The starting design was a nanobody (VHH) against a bacterial Activator of Hsp90 ATPase homologue 1/2-like C-terminal domain-containing protein. All structures and binding effects here were computed, and none was tested experimentally. Numbering is sequential along each chain, with no antibody scheme.

Target sequence: MTGIYHSTFVIERIYDATPVRVFKAFSDEKAKAMWFGGPADVITSGQSFDFRIGGHETQAGLWPDGRKTEFDCLYYDIEPNQRIVYTYEMKINGERMSVSLAAIEIFAEGSKTRLKLTEQGAYFDGPDGAKGREHGTNWLMDKLGASLAAPVPA

Starting design: QVQLVESGGGLVQAGGSLRLSCAASGRTSSIQLSAWFRQAPGKEREFVAAVTRRGGTNYADSVKGRFTISRDNAKNTVFLQMNSLKPEDTAVYYCAALNLDMSGSLTLATTYWGQGTQVTVSS

Predicted complex (target, then binder):
Amino acid sequence: MTGIYHSTFVIERIYDATPVRVFKAFSDEKAKAMWFGGPADVITSGQSFDFRIGGHETQAGLWPDGRKTEFDCLYYDIEPNQRIVYTYEMKINGERMSVSLAAIEIFAEGSKTRLKLTEQGAYFDGPDGAKGREHGTNWLMDKLGASLAAPVPA
Amino acid sequence: QVQLVESGGGLVQAGGSLRLSCAASGRTSSIQLSAWFRQAPGKEREFVAAVTRRGGTNYADSVKGRFTISRDNAKNTVFLQMNSLKPEDTAVYYCAALNLDMSGSLTLATTYWGQGTQVTVSS
Repeated sequence: MTGIYHSTFVIERIYDATPVRVFKAFSDEKAKAMWFGGPADVITSGQSFDFRIGGHETQAGLWPDGRKTEFDCLYYDIEPNQRIVYTYEMKINGERMSVSLAAIEIFAEGSKTRLKLTEQGAYFDGPDGAKGREHGTNWLMDKLGASLAAPVPA
Repeated sequence: QVQLVESGGGLVQAGGSLRLSCAASGRTSSIQLSAWFRQAPGKEREFVAAVTRRGGTNYADSVKGRFTISRDNAKNTVFLQMNSLKPEDTAVYYCAALNLDMSGSLTLATTYWGQGTQVTVSS
């Protein structure tokens, strides 16, 4: 294994929801759970959700293919309805695979919302992780969009 | 574009040991996780053990303390050391290699499979 691979990607989406509702998809644990997480056959555990500057968000998953995934996020900047900046690490079976910095920017676009995600990552297991991260993050942004049409559970 | 060949299966008495090997060829640089699964007659294929490229491991509860997964990166080979074997361990053992798509808390995978090697544990 050789040096650290670095990458940056940008994803943009127009969502048919207000900036307040889009921000709630990140700031409210129940709203975030509607789109952020593994498929139904993943056993999740160790969840914590502390959405504040200096707060942590964690999630662990046990996958049927033998993966134990760990996500640990630290929030650095939060401007309500406007932006969220955080770092996170991903571990698989106890091995750190990457550390990332992500910035979410939220803009009003008439009655809709434009979201811009910019993510930079350091990948310890080669460049394929970075390509996979961008692909999977695009998939998550589509899931976020789909979740905006449904009411947030009480 | 990844080919996996298992070897080392056979017949062994209960309490005995066996070491399986899985040699990978082709585009092996794309493999981030290697695993063993097994399938007994009339049962679904089940997870046994997994190892990351840098040695992080996970085991099914039924084999913890008895089985050890390891890898030799120079030879692109993954091993399963099976100790204290029980008749319940009788199965076809499959090697798997995963190219992982890692996003947030989601990790999607493309999986490559070997053809399997039979392990039979007599009582």

The binder's CDR3 lay against the target's F36, R67 and the helix spanning G132 to L140. In CDR2, R54 formed a salt bridge with target E95, as did CDR1's R27 with target D128. Framework residues F37 and F47 rested on the target's D65. Each trial modified the best design so far, called the baseline.

## Trial 1: positions 56 and 104

G to E at position 56 with G to Y at position 104 was predicted to be highly unfavorable for binding. The glycines had lain near the target's E95 and F36, respectively. The variant could not be placed reliably, so charge repulsion and crowding were only possible causes.

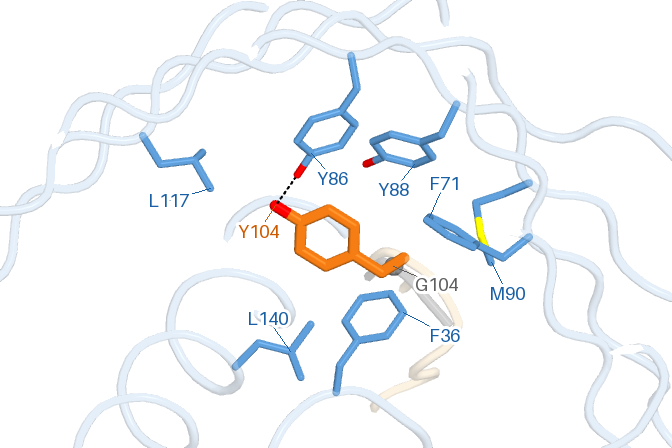
G to Y at position 104 near target F36, F71 and M90, with the old side chain gray, the new one orange and target residues blue. Only one of the repeated predictions is pictured each time, with dashes for its possible hydrogen bonds; the text goes by what most predictions agree on, which may be fewer bonds.

## Trial 2: positions 54 and 102

With R to N at position 54 and M to L at position 102, predicted recognition was far poorer than in the baseline. No dependable pose emerged. Asparagine could not reproduce R54's salt bridge to target E95, and branched leucine may have fitted target I92 and M97 less well than flexible methionine.

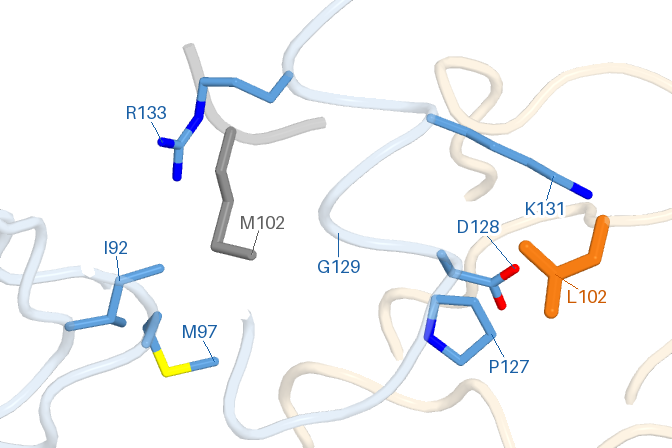
M to L at position 102, laid onto the earlier pose, near target I92, M97 and R133.

## Trial 3: position 105

S to P at position 105 was expected to tighten binding, and this variant became the baseline. Serine had touched target F36 and hydrogen-bonded to Q59. Proline gave up that bond but packed against the target's F36, G37 and Q59. Its nonpolar ring probably suited this partly aromatic surface and may have stiffened CDR3.

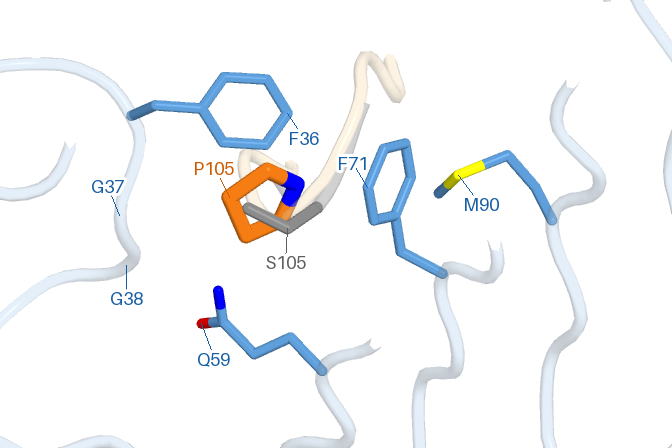
S to P at position 105 beside target F36, G37 and Q59.

## Trial 4: position 103

Applied to the baseline, S to A at position 103 favored binding in the model and was kept. Serine's hydrogen bond to target T137 disappeared, while alanine retained contact with G136 and reached the target's W139 and L140. A methyl group apparently suited this hydrophobic helix face better than a hydroxyl, which is costly to bury.

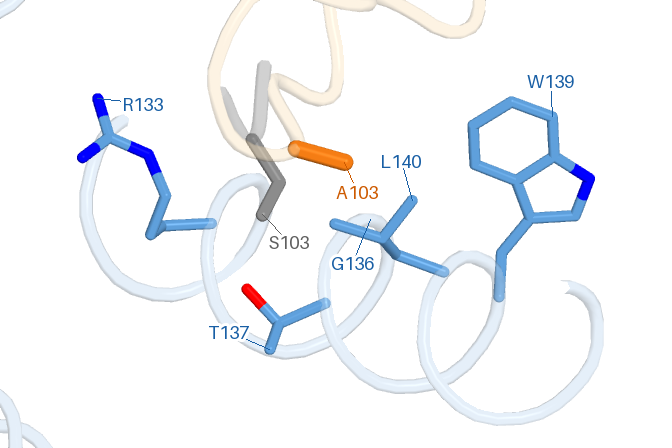
S to A at position 103 beside target G136, T137, W139 and L140.

## Trial 5: position 30

After S to I at position 30, predicted affinity was essentially unchanged, and the baseline stood. Both side chains only grazed target D128, suggesting a peripheral position.

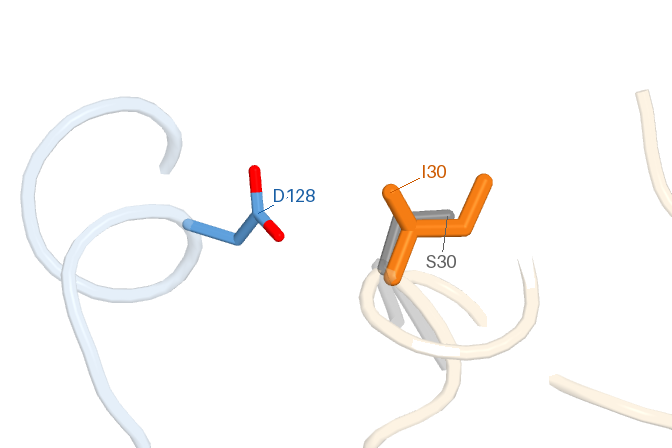
S to I at position 30 near target D128.

## Trial 6: position 107

T to G at position 107 was computed to be very unfavorable for binding. Threonine's hydrogen bond to target R67 vanished, and glycine made only faint contact there. The binder's M102 also lost its packing against target I92 and M97, so the loop may have loosened.

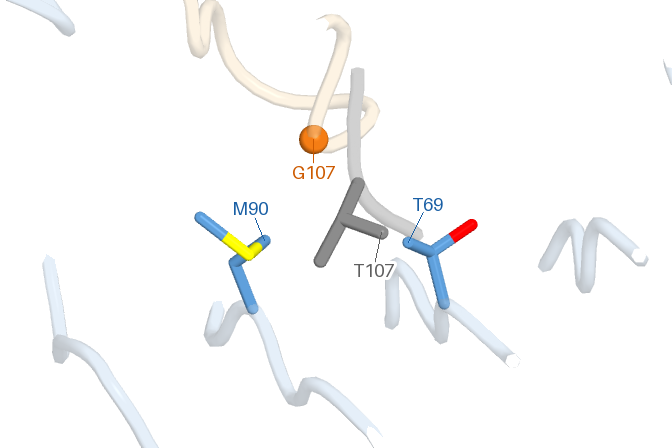
T to G at position 107 near target T69 and M90, with the old binder laid onto the new pose.

## Trial 7: positions 56 and 101

In the variant with G to H at position 56 and D to S at position 101, modeled recognition was poorer than in the baseline. Histidine packed against target N93 and E95, with a hydrogen bond to E95 in place of glycine's backbone one. Serine stayed against target G132 and H135 but lost aspartate's hydrogen bond to H135. Either replacement could have been responsible.

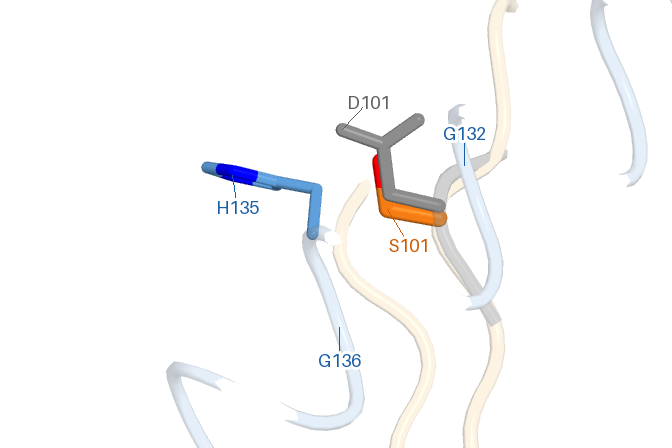
D to S at position 101 beside target G132, H135 and G136.

## Trial 8: positions 106 and 107

Adding L to Q at position 106 and T to G at position 107 was predicted to make binding tighter, and both were carried forward. Leucine had packed against target G38 and W139. Glutamine kept those contacts, extended to L140, and hydrogen-bonded to the target's K143 and the backbone of W35, F36 and G37. G107 again lost the bond to target R67.

Since G107 alone had fared badly on the same baseline, the gain probably came from Q106, whose amide could satisfy exposed backbone groups. Whether it needed the neighboring glycine was untested.

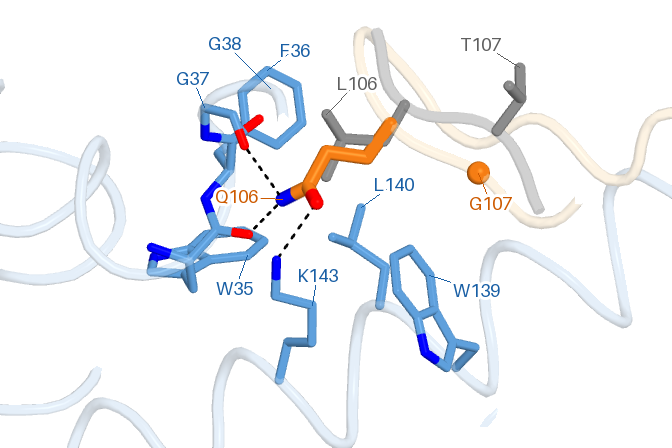
L to Q at position 106 and T to G at position 107, with target W35, F36, G37, W139 and K143.

## Trial 9: positions 30 and 56

Together, S to R at position 30 and G to D at position 56 strongly disfavored predicted binding. The complex was too uncertain to interpret. S30 had only skirted target D128, whereas G56 had bonded through its backbone to target E95, which an aspartate might repel.

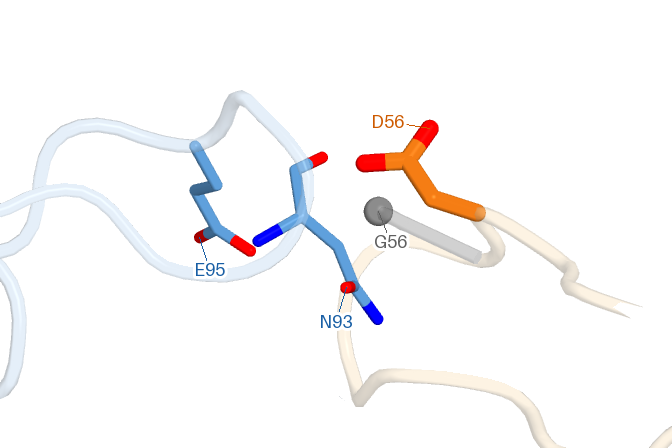
G to D at position 56 near target N93 and E95.

## Trial 10: position 55

Computed affinity after G to T at position 55 was about the same, and the baseline was retained. Both residues hydrogen-bonded to target E95 through the backbone, which needs no particular side chain. The binder's R54 lost bonds to target R96 and D125 without evident cost.

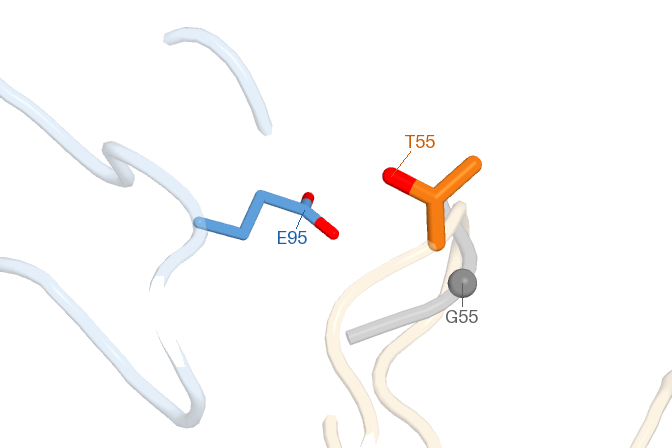
G to T at position 55 beside target E95.

## Trial 11: position 30

On the newer baseline, S to I at position 30 was predicted to be neutral and was not kept. Isoleucine now packed against target D128, which serine had hardly reached, but a hydrocarbon presumably gained little against a charged residue.

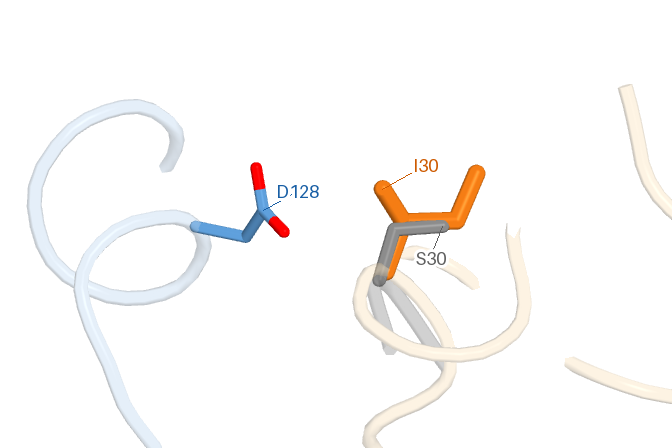
S to I at position 30 beside target D128.

## Trial 12: positions 29 and 105

With S to K at position 29 and P to V at position 105, expected recognition fell far below the baseline. Lysine lost serine's hydrogen bond to target D128 and formed no salt bridge in return. Valine kept proline's contact with target Q59 but lost F36. Both losses may have mattered.

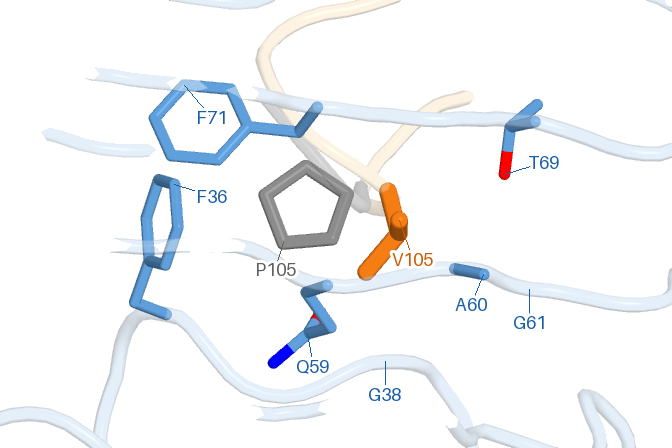
P to V at position 105 near target F36, Q59 and F71.

## Trial 13: position 104

G to Y at position 104, this time alone, was expected to make binding much weaker. Tyrosine packed against target F36, F71 and M90, which glycine had scarcely touched, and hydrogen-bonded to Q59. However, the binder's S29, R53 and R54 lost contacts with target D128, D125 and F124, respectively. The ring may have shifted the binder, or the loop may have needed glycine's backbone freedom.

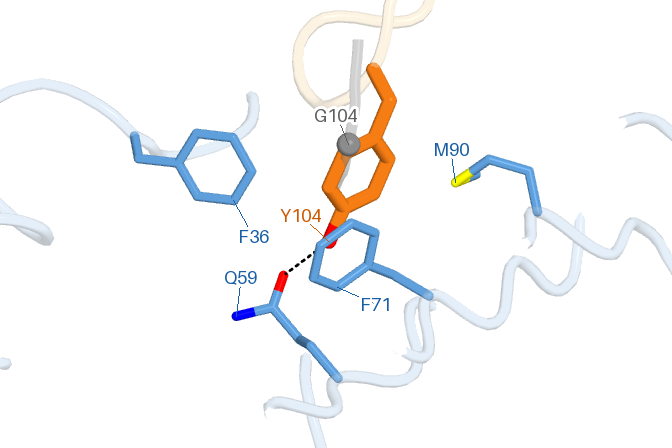
G to Y at position 104 among target F36, Q59, F71 and M90.

## Trial 14: positions 54 and 104

R to K at position 54 plus G to I at position 104 heavily disfavored binding in the model. No credible pose was found. Lysine preserved the charge but perhaps not arginine's ability to bridge target E95 and D125, while isoleucine again put bulk near target F36.

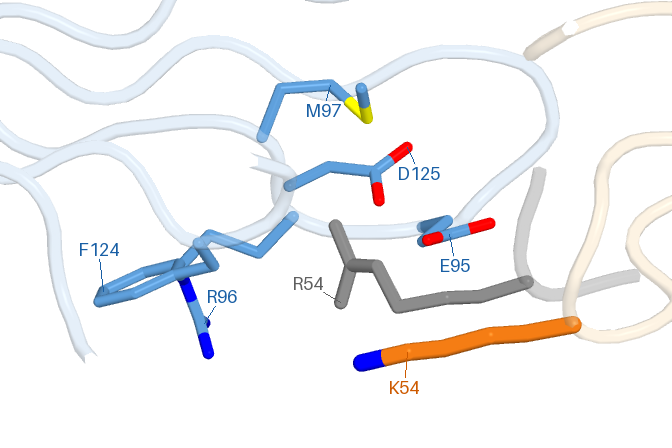
R to K at position 54 near target E95, F124 and D125.

## Trial 15: positions 55 and 99

After G to T at position 55 and N to K at position 99, predicted affinity improved, giving a new baseline. T55 kept the backbone bond to target E95, and neither residue at 99 touched the target consistently. Because T55 alone had been neutral, K99 or the combination probably mattered, though the contacts did not explain how.

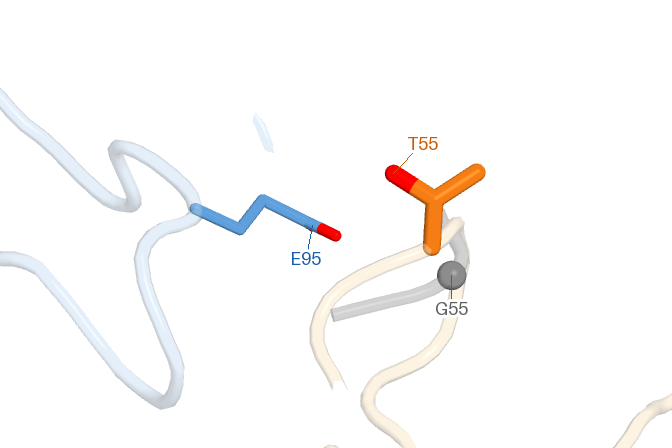
G to T at position 55 next to target E95.

## Trial 16: positions 56 and 108

G to S at position 56 with L to G at position 108 was predicted to be strongly unfavorable. Serine still hydrogen-bonded to target E95, but the binder's T55 lost its own bond there. Glycine at 108 gave up leucine's packing against target W139, plausibly uncovering a hydrophobic patch. The two effects were not separated.

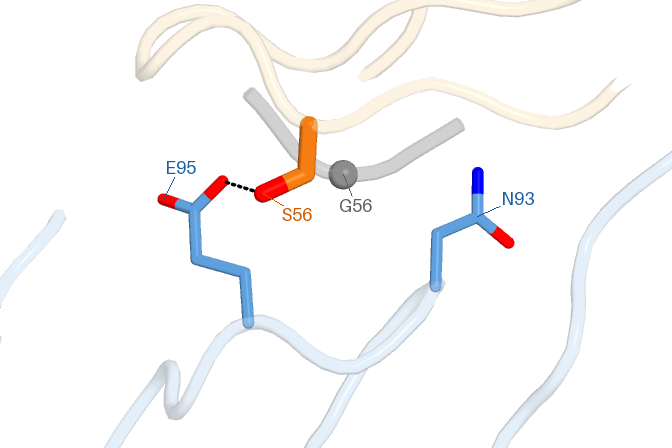
G to S at position 56 beside target N93 and E95.

## The final design and the target's preferences

The best design came from trial 15 and was predicted to bind far better than the start, with a confidently modeled interface. Its replacements were T55, K99, A103, P105, Q106 and G107.

Final design: QVQLVESGGGLVQAGGSLRLSCAASGRTSSIQLSAWFRQAPGKEREFVAAVTRRTGTNYADSVKGRFTISRDNAKNTVFLQMNSLKPEDTAVYYCAALKLDMAGPQGLATTYWGQGTQVTVSS

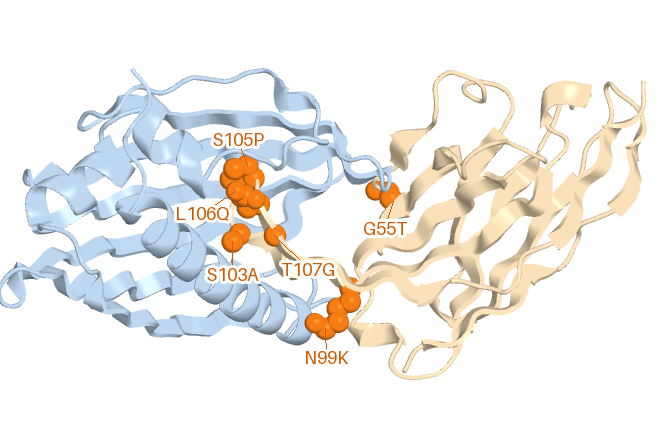
The final complex, with the target pale blue, the binder pale orange and side chains that differ from the start as orange spheres.

The predictions favored a CDR3 with compact nonpolar residues: alanine at 103 against the target's G136 to L140 helix, and proline at 105 against its F36 and Q59. They also favored glutamine at 106, bonding to the target backbone at W35 and G37. Glycine at 107 was tolerated only alongside that glutamine.

On less direct evidence, they favored retaining the binder's R54 and G56 beside target E95, S29 at D128, D101 at H135, M102 near R133 and L108 on W139, although these were only ever replaced in pairs. Isoleucine at 30 offered nothing. The clearest thing to avoid was bulk at binder position 104, where even added contacts came with much weaker predicted binding.